# Changing a nanobody against the putative HNH nuclease YajD

The target is YajD, a putative HNH nuclease from Macrococcus.

Target sequence: MSFFIGVIRVALYNQCAKTMCRELVEKPHKYCEKHRKDTTEREYNKNRYKYSKEYLAFYNSAIWRKKRNKIKRRDNYQCQRCKCNGIITVGTVVDHIIPTKVNWDKRLDDDNLQLLCQSCHNVKTREDEKKYKI

Starting nanobody: EVQLVESGGGLVQPGGSLRLSCAASGRTDGIDAMGWFRQAPGQEREFVALIEPSEDDTDYSDSAKGRFTISRDNAKNTVYLQMNSLKPEDTGVYFCAANRADLAPGSYWGQGTQVTVSS

The site is mostly loop, including target Asn76 to Gln78 and Ile88 to Val90, with Thr92 on a strand and Gln118, Ser119 and Asn122 on a helix. Numbering runs sequentially along each chain rather than by an antibody scheme. All structures and binding outcomes here are computed; none is measured.

The starting nanobody lays framework residues Phe37, Phe47 and Trp109 across target Tyr77, Ile88 and Val90. CDR2 adds contacts to this patch, while CDR3 hydrogen-bonds to the backbone of target Val90 and reaches the helix. Each design is made from, and compared with, the best so far, called the parent.

## D32Y and A101T

In the binder, CDR1 Asp32 has no lasting contact, while CDR3 Ala101 rests against target Gln118. The pair of changes is predicted to be advantageous and is carried forward. Tyr32 lies against target Thr92 and Gln118 and hydrogen-bonds to the latter's backbone, while Thr101 makes no stable contact. The longer aromatic side chain may bridge a gap, though neither change is tested alone.

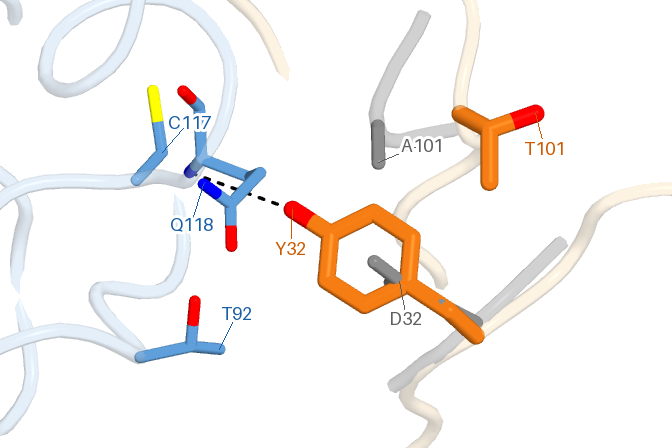
D32Y and A101T with target Thr92, Cys117 and Gln118; old side chains are gray, new ones orange and target residues blue. Here and below, any dashes link polar atoms that lie close in one sampled model; the text follows the consensus of the predictions, so the two can differ.

## L103G and S107G

In CDR3, the Leu103 backbone hydrogen-bonds to target Ser119, while Ser107 touches target Thr89 and bonds to the Val90 backbone. Two glycines here are predicted to be severely damaging. Gly103 keeps its backbone bond, but Gly107 only grazes Thr89, and framework bonds to target Asn76 disappear. The missing serine hydroxyl is a plausible cause.

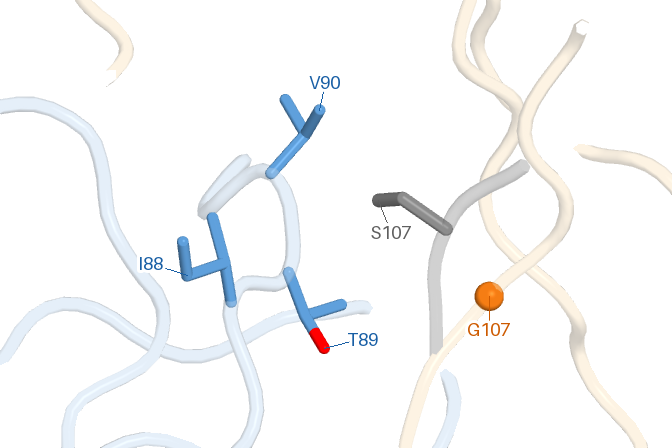
S107G with target Ile88, Thr89 and Val90.

## G30S and D57E

Neither Gly30 in CDR1 nor Asp57 in CDR2 consistently touches the target. The design is predicted to be damaging. The new residues also stay unengaged, so their contacts do not explain this. Elsewhere, binder Glu44 gains a salt bridge to target Lys83, but binder Asn99 loses its bond to target Val90.

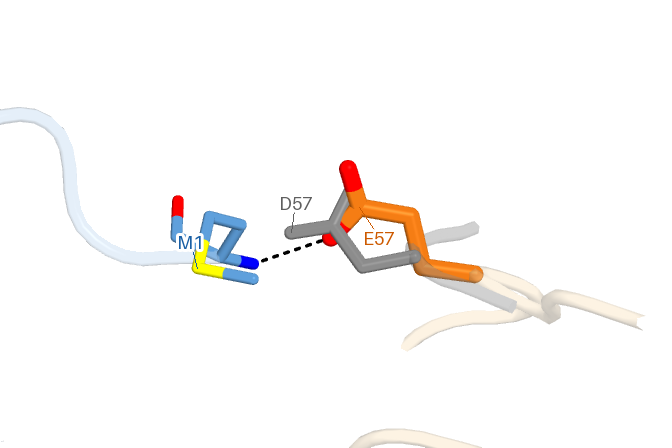
D57E with target Met1.

## N99D and P105Y

CDR3 Asn99 hydrogen-bonds to the backbone of target Val90, and Pro105 leans on target Cys120. Changing both is predicted to be very damaging. Asp99 bonds to target Thr92 instead, Tyr105 meets target Cys82 and Cys120, and the framework bonds to Asn76 are lost. A partly buried charge or a less constrained loop could be responsible.

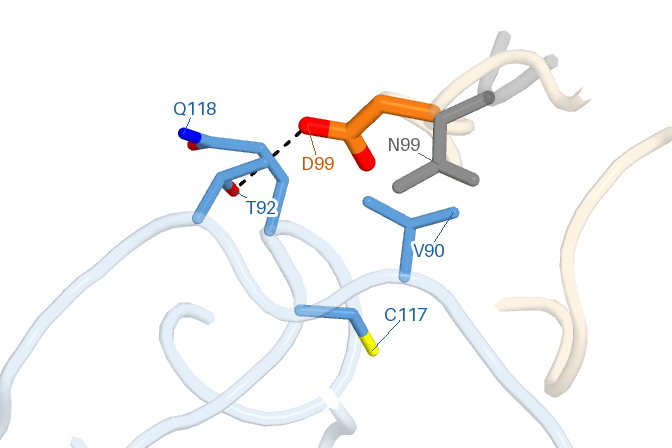
N99D with target Val90, Thr92, Cys117 and Gln118.

## P105R and G106S

Binder Pro105 sits against target Cys120, while Gly106 just brushes target Cys82 and Thr89. The predicted effect is damaging. Ser106 contacts target Thr89 and Cys117, but Arg105 finds no regular partner. Losing the proline's packing and rigidity may outweigh what the serine adds.

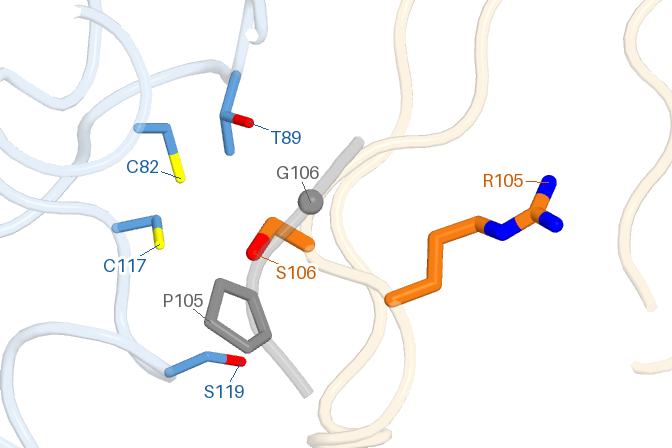
G106S and P105R with target Cys82, Thr89, Cys117 and Ser119, the old binder superimposed on the new pose.

## G106A and S107A

Binder Gly106 is only lightly engaged, whereas Ser107 touches target Thr89 and bonds to Val90. Two alanines are predicted to be highly damaging, and the nanobody can no longer be placed reliably. Alanine lacks the serine hydroxyl, which may be the reason, although position 106 might also need glycine's flexibility.

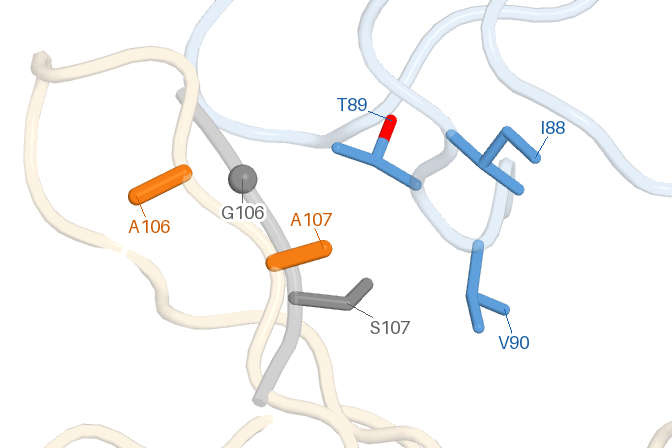
S107A and G106A with target Ile88, Thr89 and Val90.

## N99L and L103I

Binder Asn99 bonds to target Val90, and the Leu103 backbone to target Ser119. This design is predicted to be strongly damaging, with no trustworthy arrangement of the complex. Leucine may fit poorly at 99, or the branched isoleucine may strain the loop, but there are no contacts to check either idea against.

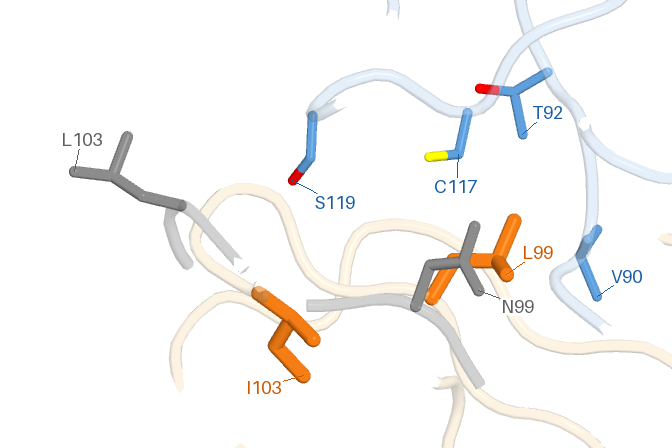
N99L and L103I with target Val90, Thr92, Cys117 and Ser119, the variant superimposed on the parent's pose.

## E52D and N99A

CDR2 Glu52 skims target Thr92, and CDR3 Asn99 holds its bond to target Val90. Shortening both is predicted to be advantageous, and this design becomes the parent. Ala99 nestles against Val90, and Asp52 has no persistent contact. The pose shifts: binder Tyr32 now bonds to Thr92, and framework Arg45 reaches target Gln78 and Ile88. Smaller side chains may let the nanobody settle more comfortably, though their effects cannot be separated.

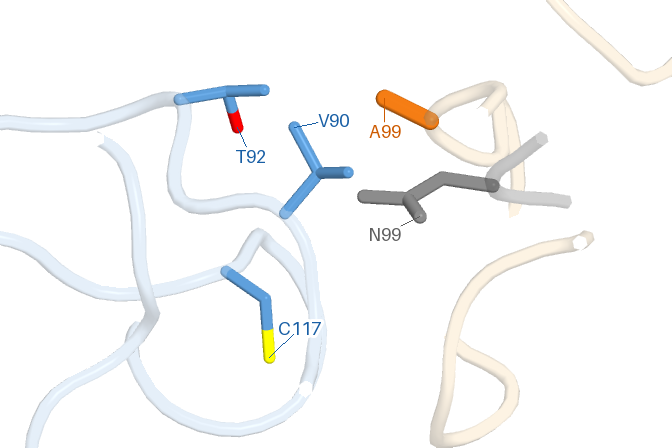
N99A with target Val90, Thr92 and Cys117.

## P53W and D57E

Pro53 and Asp57, both in CDR2, have no regular partners on the target. Replacing them is predicted to be damaging. Glu57 forms salt bridges with target Arg68 and Lys72, but Trp53 stays unengaged, and binder Ala99 and Leu103 lose packing against target Val90 and Gln118. The added charge pairs may not repay that loss or the removal of proline.

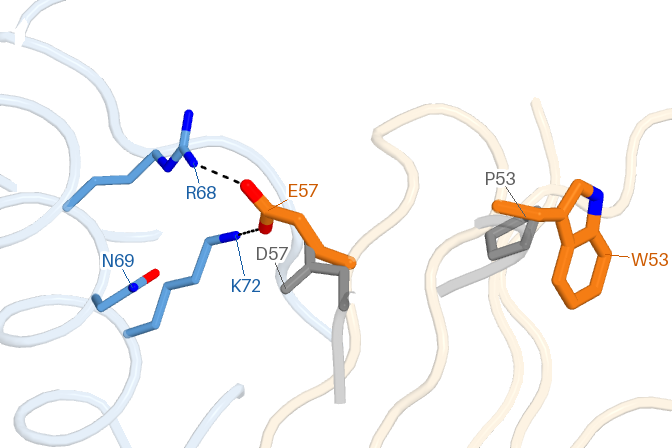
D57E and P53W with target Arg68, Asn69 and Lys72.

## D57E and S107G

Binder Asp57 is unengaged, while Ser107 fits against target Thr89 and Val90 and bonds to the Val90 backbone. The prediction is a severely damaging effect, with no dependable pose. Loss of the serine's bond is a likely contributor, though Glu57 may share the blame.

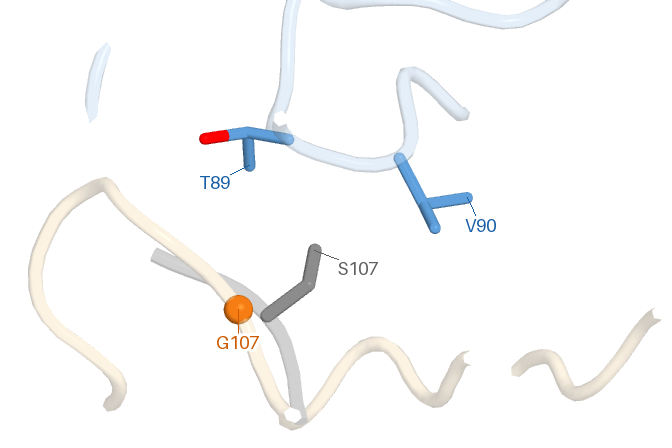
S107G with target Thr89 and Val90.

## E55L and L103G

CDR2 Glu55 makes no lasting contact. Binder Leu103 lies against target Gln118 and Asn122, with its backbone bonded to Ser119. These changes are predicted to be tolerated, with no clear gain, so the parent stays. Leu55 remains free and Gly103 keeps the backbone bond, suggesting that the packing of the Leu103 side chain is dispensable.

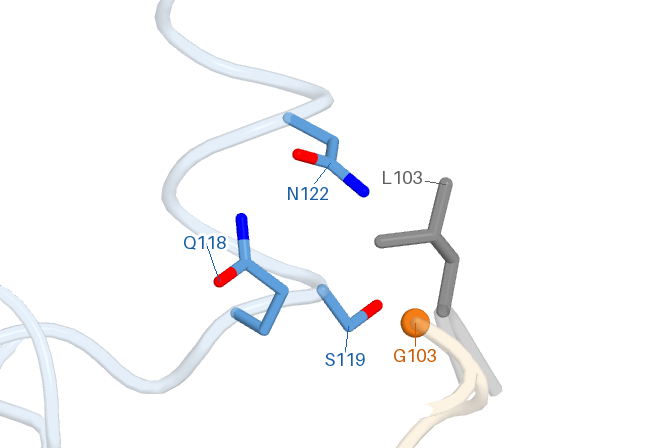
L103G with target Gln118, Ser119 and Asn122.

## L50R and S107T

CDR2 Leu50 touches target Tyr77, and binder Ser107 engages target Thr89 and Val90. Together the changes are predicted to be very damaging, leaving the binding mode unresolved. Threonine keeps a hydroxyl, but its methyl may crowd the loop, and arginine brings charge into a largely hydrophobic patch. Either could account for the result.

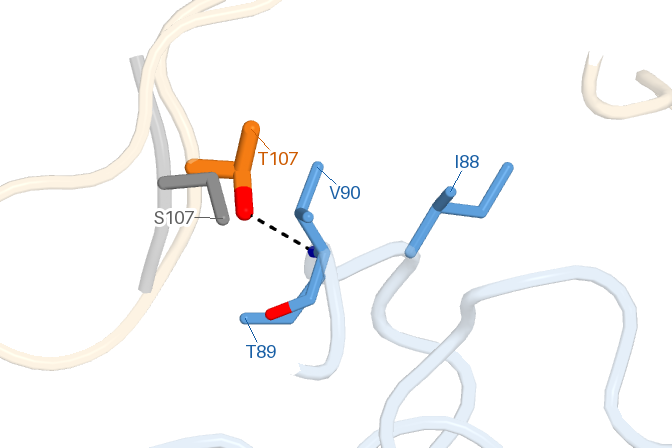
S107T with target Ile88, Thr89 and Val90.

## D59Y and L103N

CDR2 Asp59 forms a salt bridge with target Arg73 and a hydrogen bond with Tyr77, while binder Leu103 meets the target helix. The design is predicted to be highly damaging. Tyr59 still touches Tyr77 but makes neither polar interaction. Asn103 keeps the bond to target Ser119 and adds one to Asn122, so the lost carboxylate seems the likelier cause.

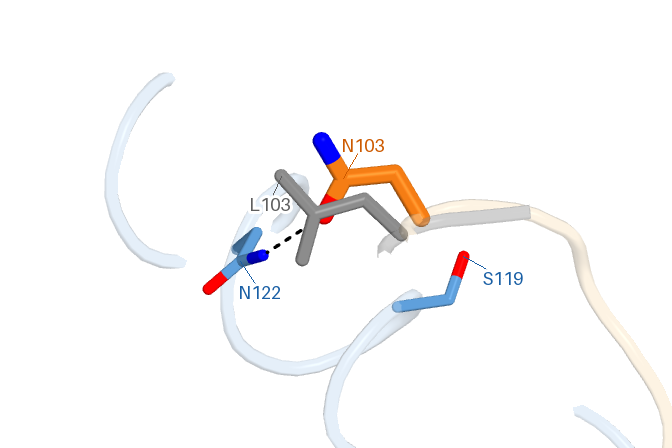
L103N with target Ser119 and Asn122, the old binder superimposed on the new pose.

## D29S and S107G

CDR1 Asp29 has no stable partner, whereas binder Ser107 bonds to target Val90. This pairing is predicted to be strongly damaging, and no convincing complex emerges. Suspicion falls mainly on losing Ser107, the only one of the two with a steady role at the interface.

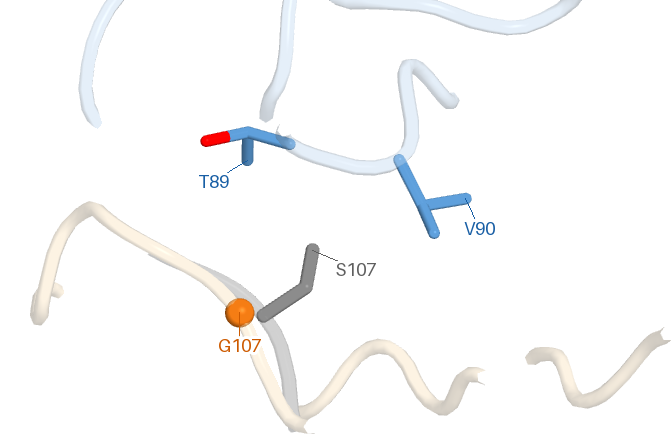
S107G with target Thr89 and Val90, the variant superimposed on the parent's pose.

## G106N and S107Y

Binder Gly106 grazes target Thr89, and Ser107 sits against Thr89 and Val90. Enlarging both is predicted to be severely damaging. The nanobody's placement becomes uncertain, perhaps because there is too little room beside the target loop.

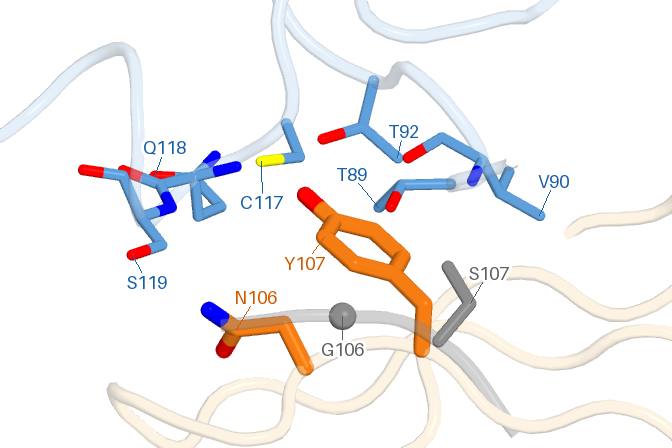
S107Y and G106N with target Thr89, Val90, Thr92 and Cys117 to Ser119, the variant superimposed on the parent's pose.

## L103G and S107G on the current parent

Binder Leu103 contacts the target helix and Ser107 the target loop, now with Asp52 and Ala99 in the nanobody. The glycines are predicted to be damaging. Gly103 retains a backbone bond to target Ser119 and Gly106 gains one to target Thr89, but Gly107 loses the Val90 bond. Since L103G is tolerated alongside E55L, S107G is the probable cause.

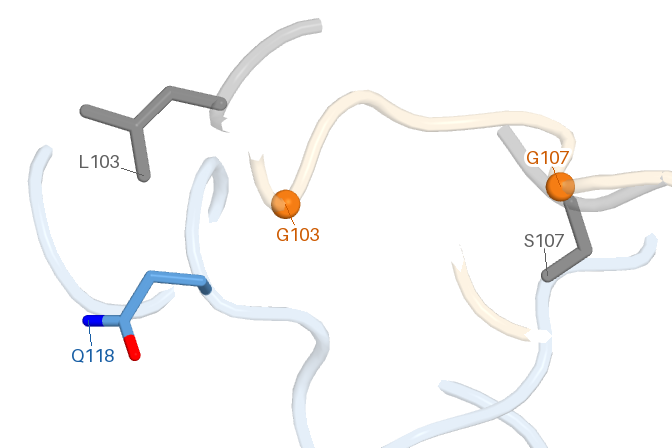
L103G and S107G with target Gln118, the old binder superimposed on the new pose.

## Y32H and L103Q

Binder Tyr32 touches and hydrogen-bonds to target Thr92, while Leu103 contacts target Gln118, Ser119 and Asn122. The changes are predicted to be tolerated, about level with the parent, which is retained. His32 has no lasting contact, and Gln103 keeps only the backbone bond. The tyrosine's contacts therefore appear inessential in this parent.

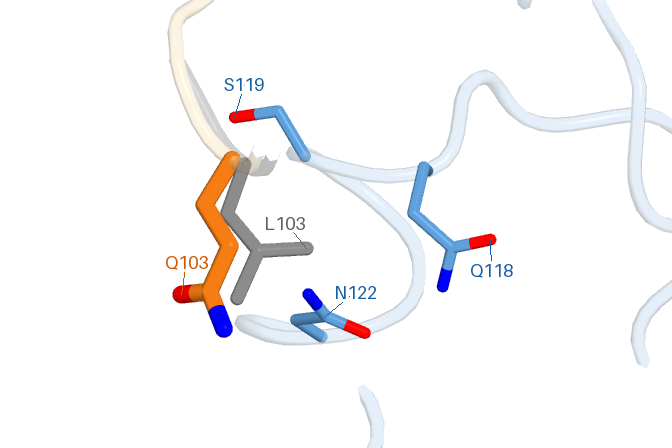
L103Q with target Gln118, Ser119 and Asn122.

## The design with D32Y, E52D, N99A and A101T

The best design overall carries these four changes. It is predicted to bind better than the start, and its interface is modelled with confidence.

Final sequence: EVQLVESGGGLVQPGGSLRLSCAASGRTDGIYAMGWFRQAPGQEREFVALIDPSEDDTDYSDSAKGRFTISRDNAKNTVYLQMNSLKPEDTGVYFCAAARTDLAPGSYWGQGTQVTVSS

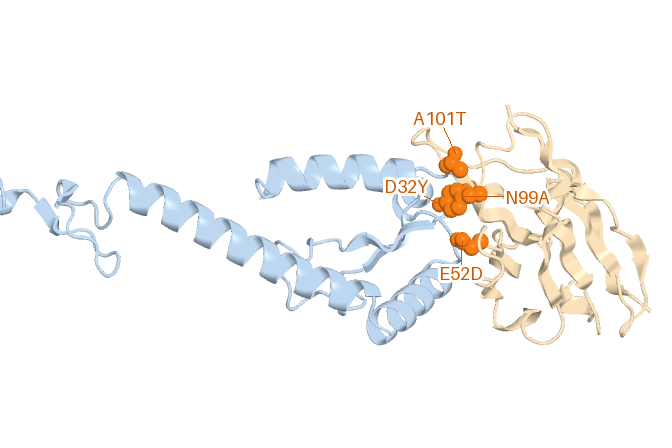
The whole final complex, with the target pale blue, the binder pale orange and the side chains changed from the start as orange spheres.

## What this target wants from a binder

The predictions favor an aromatic framework face, with binder Phe37, Phe47 and Trp109 covering target Tyr77, Ile88 and Val90, supported by backbone bonds from binder Arg45. These positions are never varied, so their role is inferred from contacts. In CDR2, the favored residues are hydrophobic Leu50 and acidic Asp59, which both meet target Tyr77, with Asp59 also pairing with target Arg73.

In CDR3, the clearest preference is for serine at 107, small and able to bond to the backbone of target Val90. Every design replacing it is predicted to be damaging, although each carries a second change. Alanine appears to suit position 99, and Pro105 and Gly106 seem best kept. Position 103 bonds through its backbone and accepts glycine or glutamine, while position 32 accepts tyrosine or histidine.

The predictions argue against bulk at 106 and 107, aspartate or leucine at 99, and glutamate at 57, even where it adds salt bridges. All of these warnings rest on paired changes.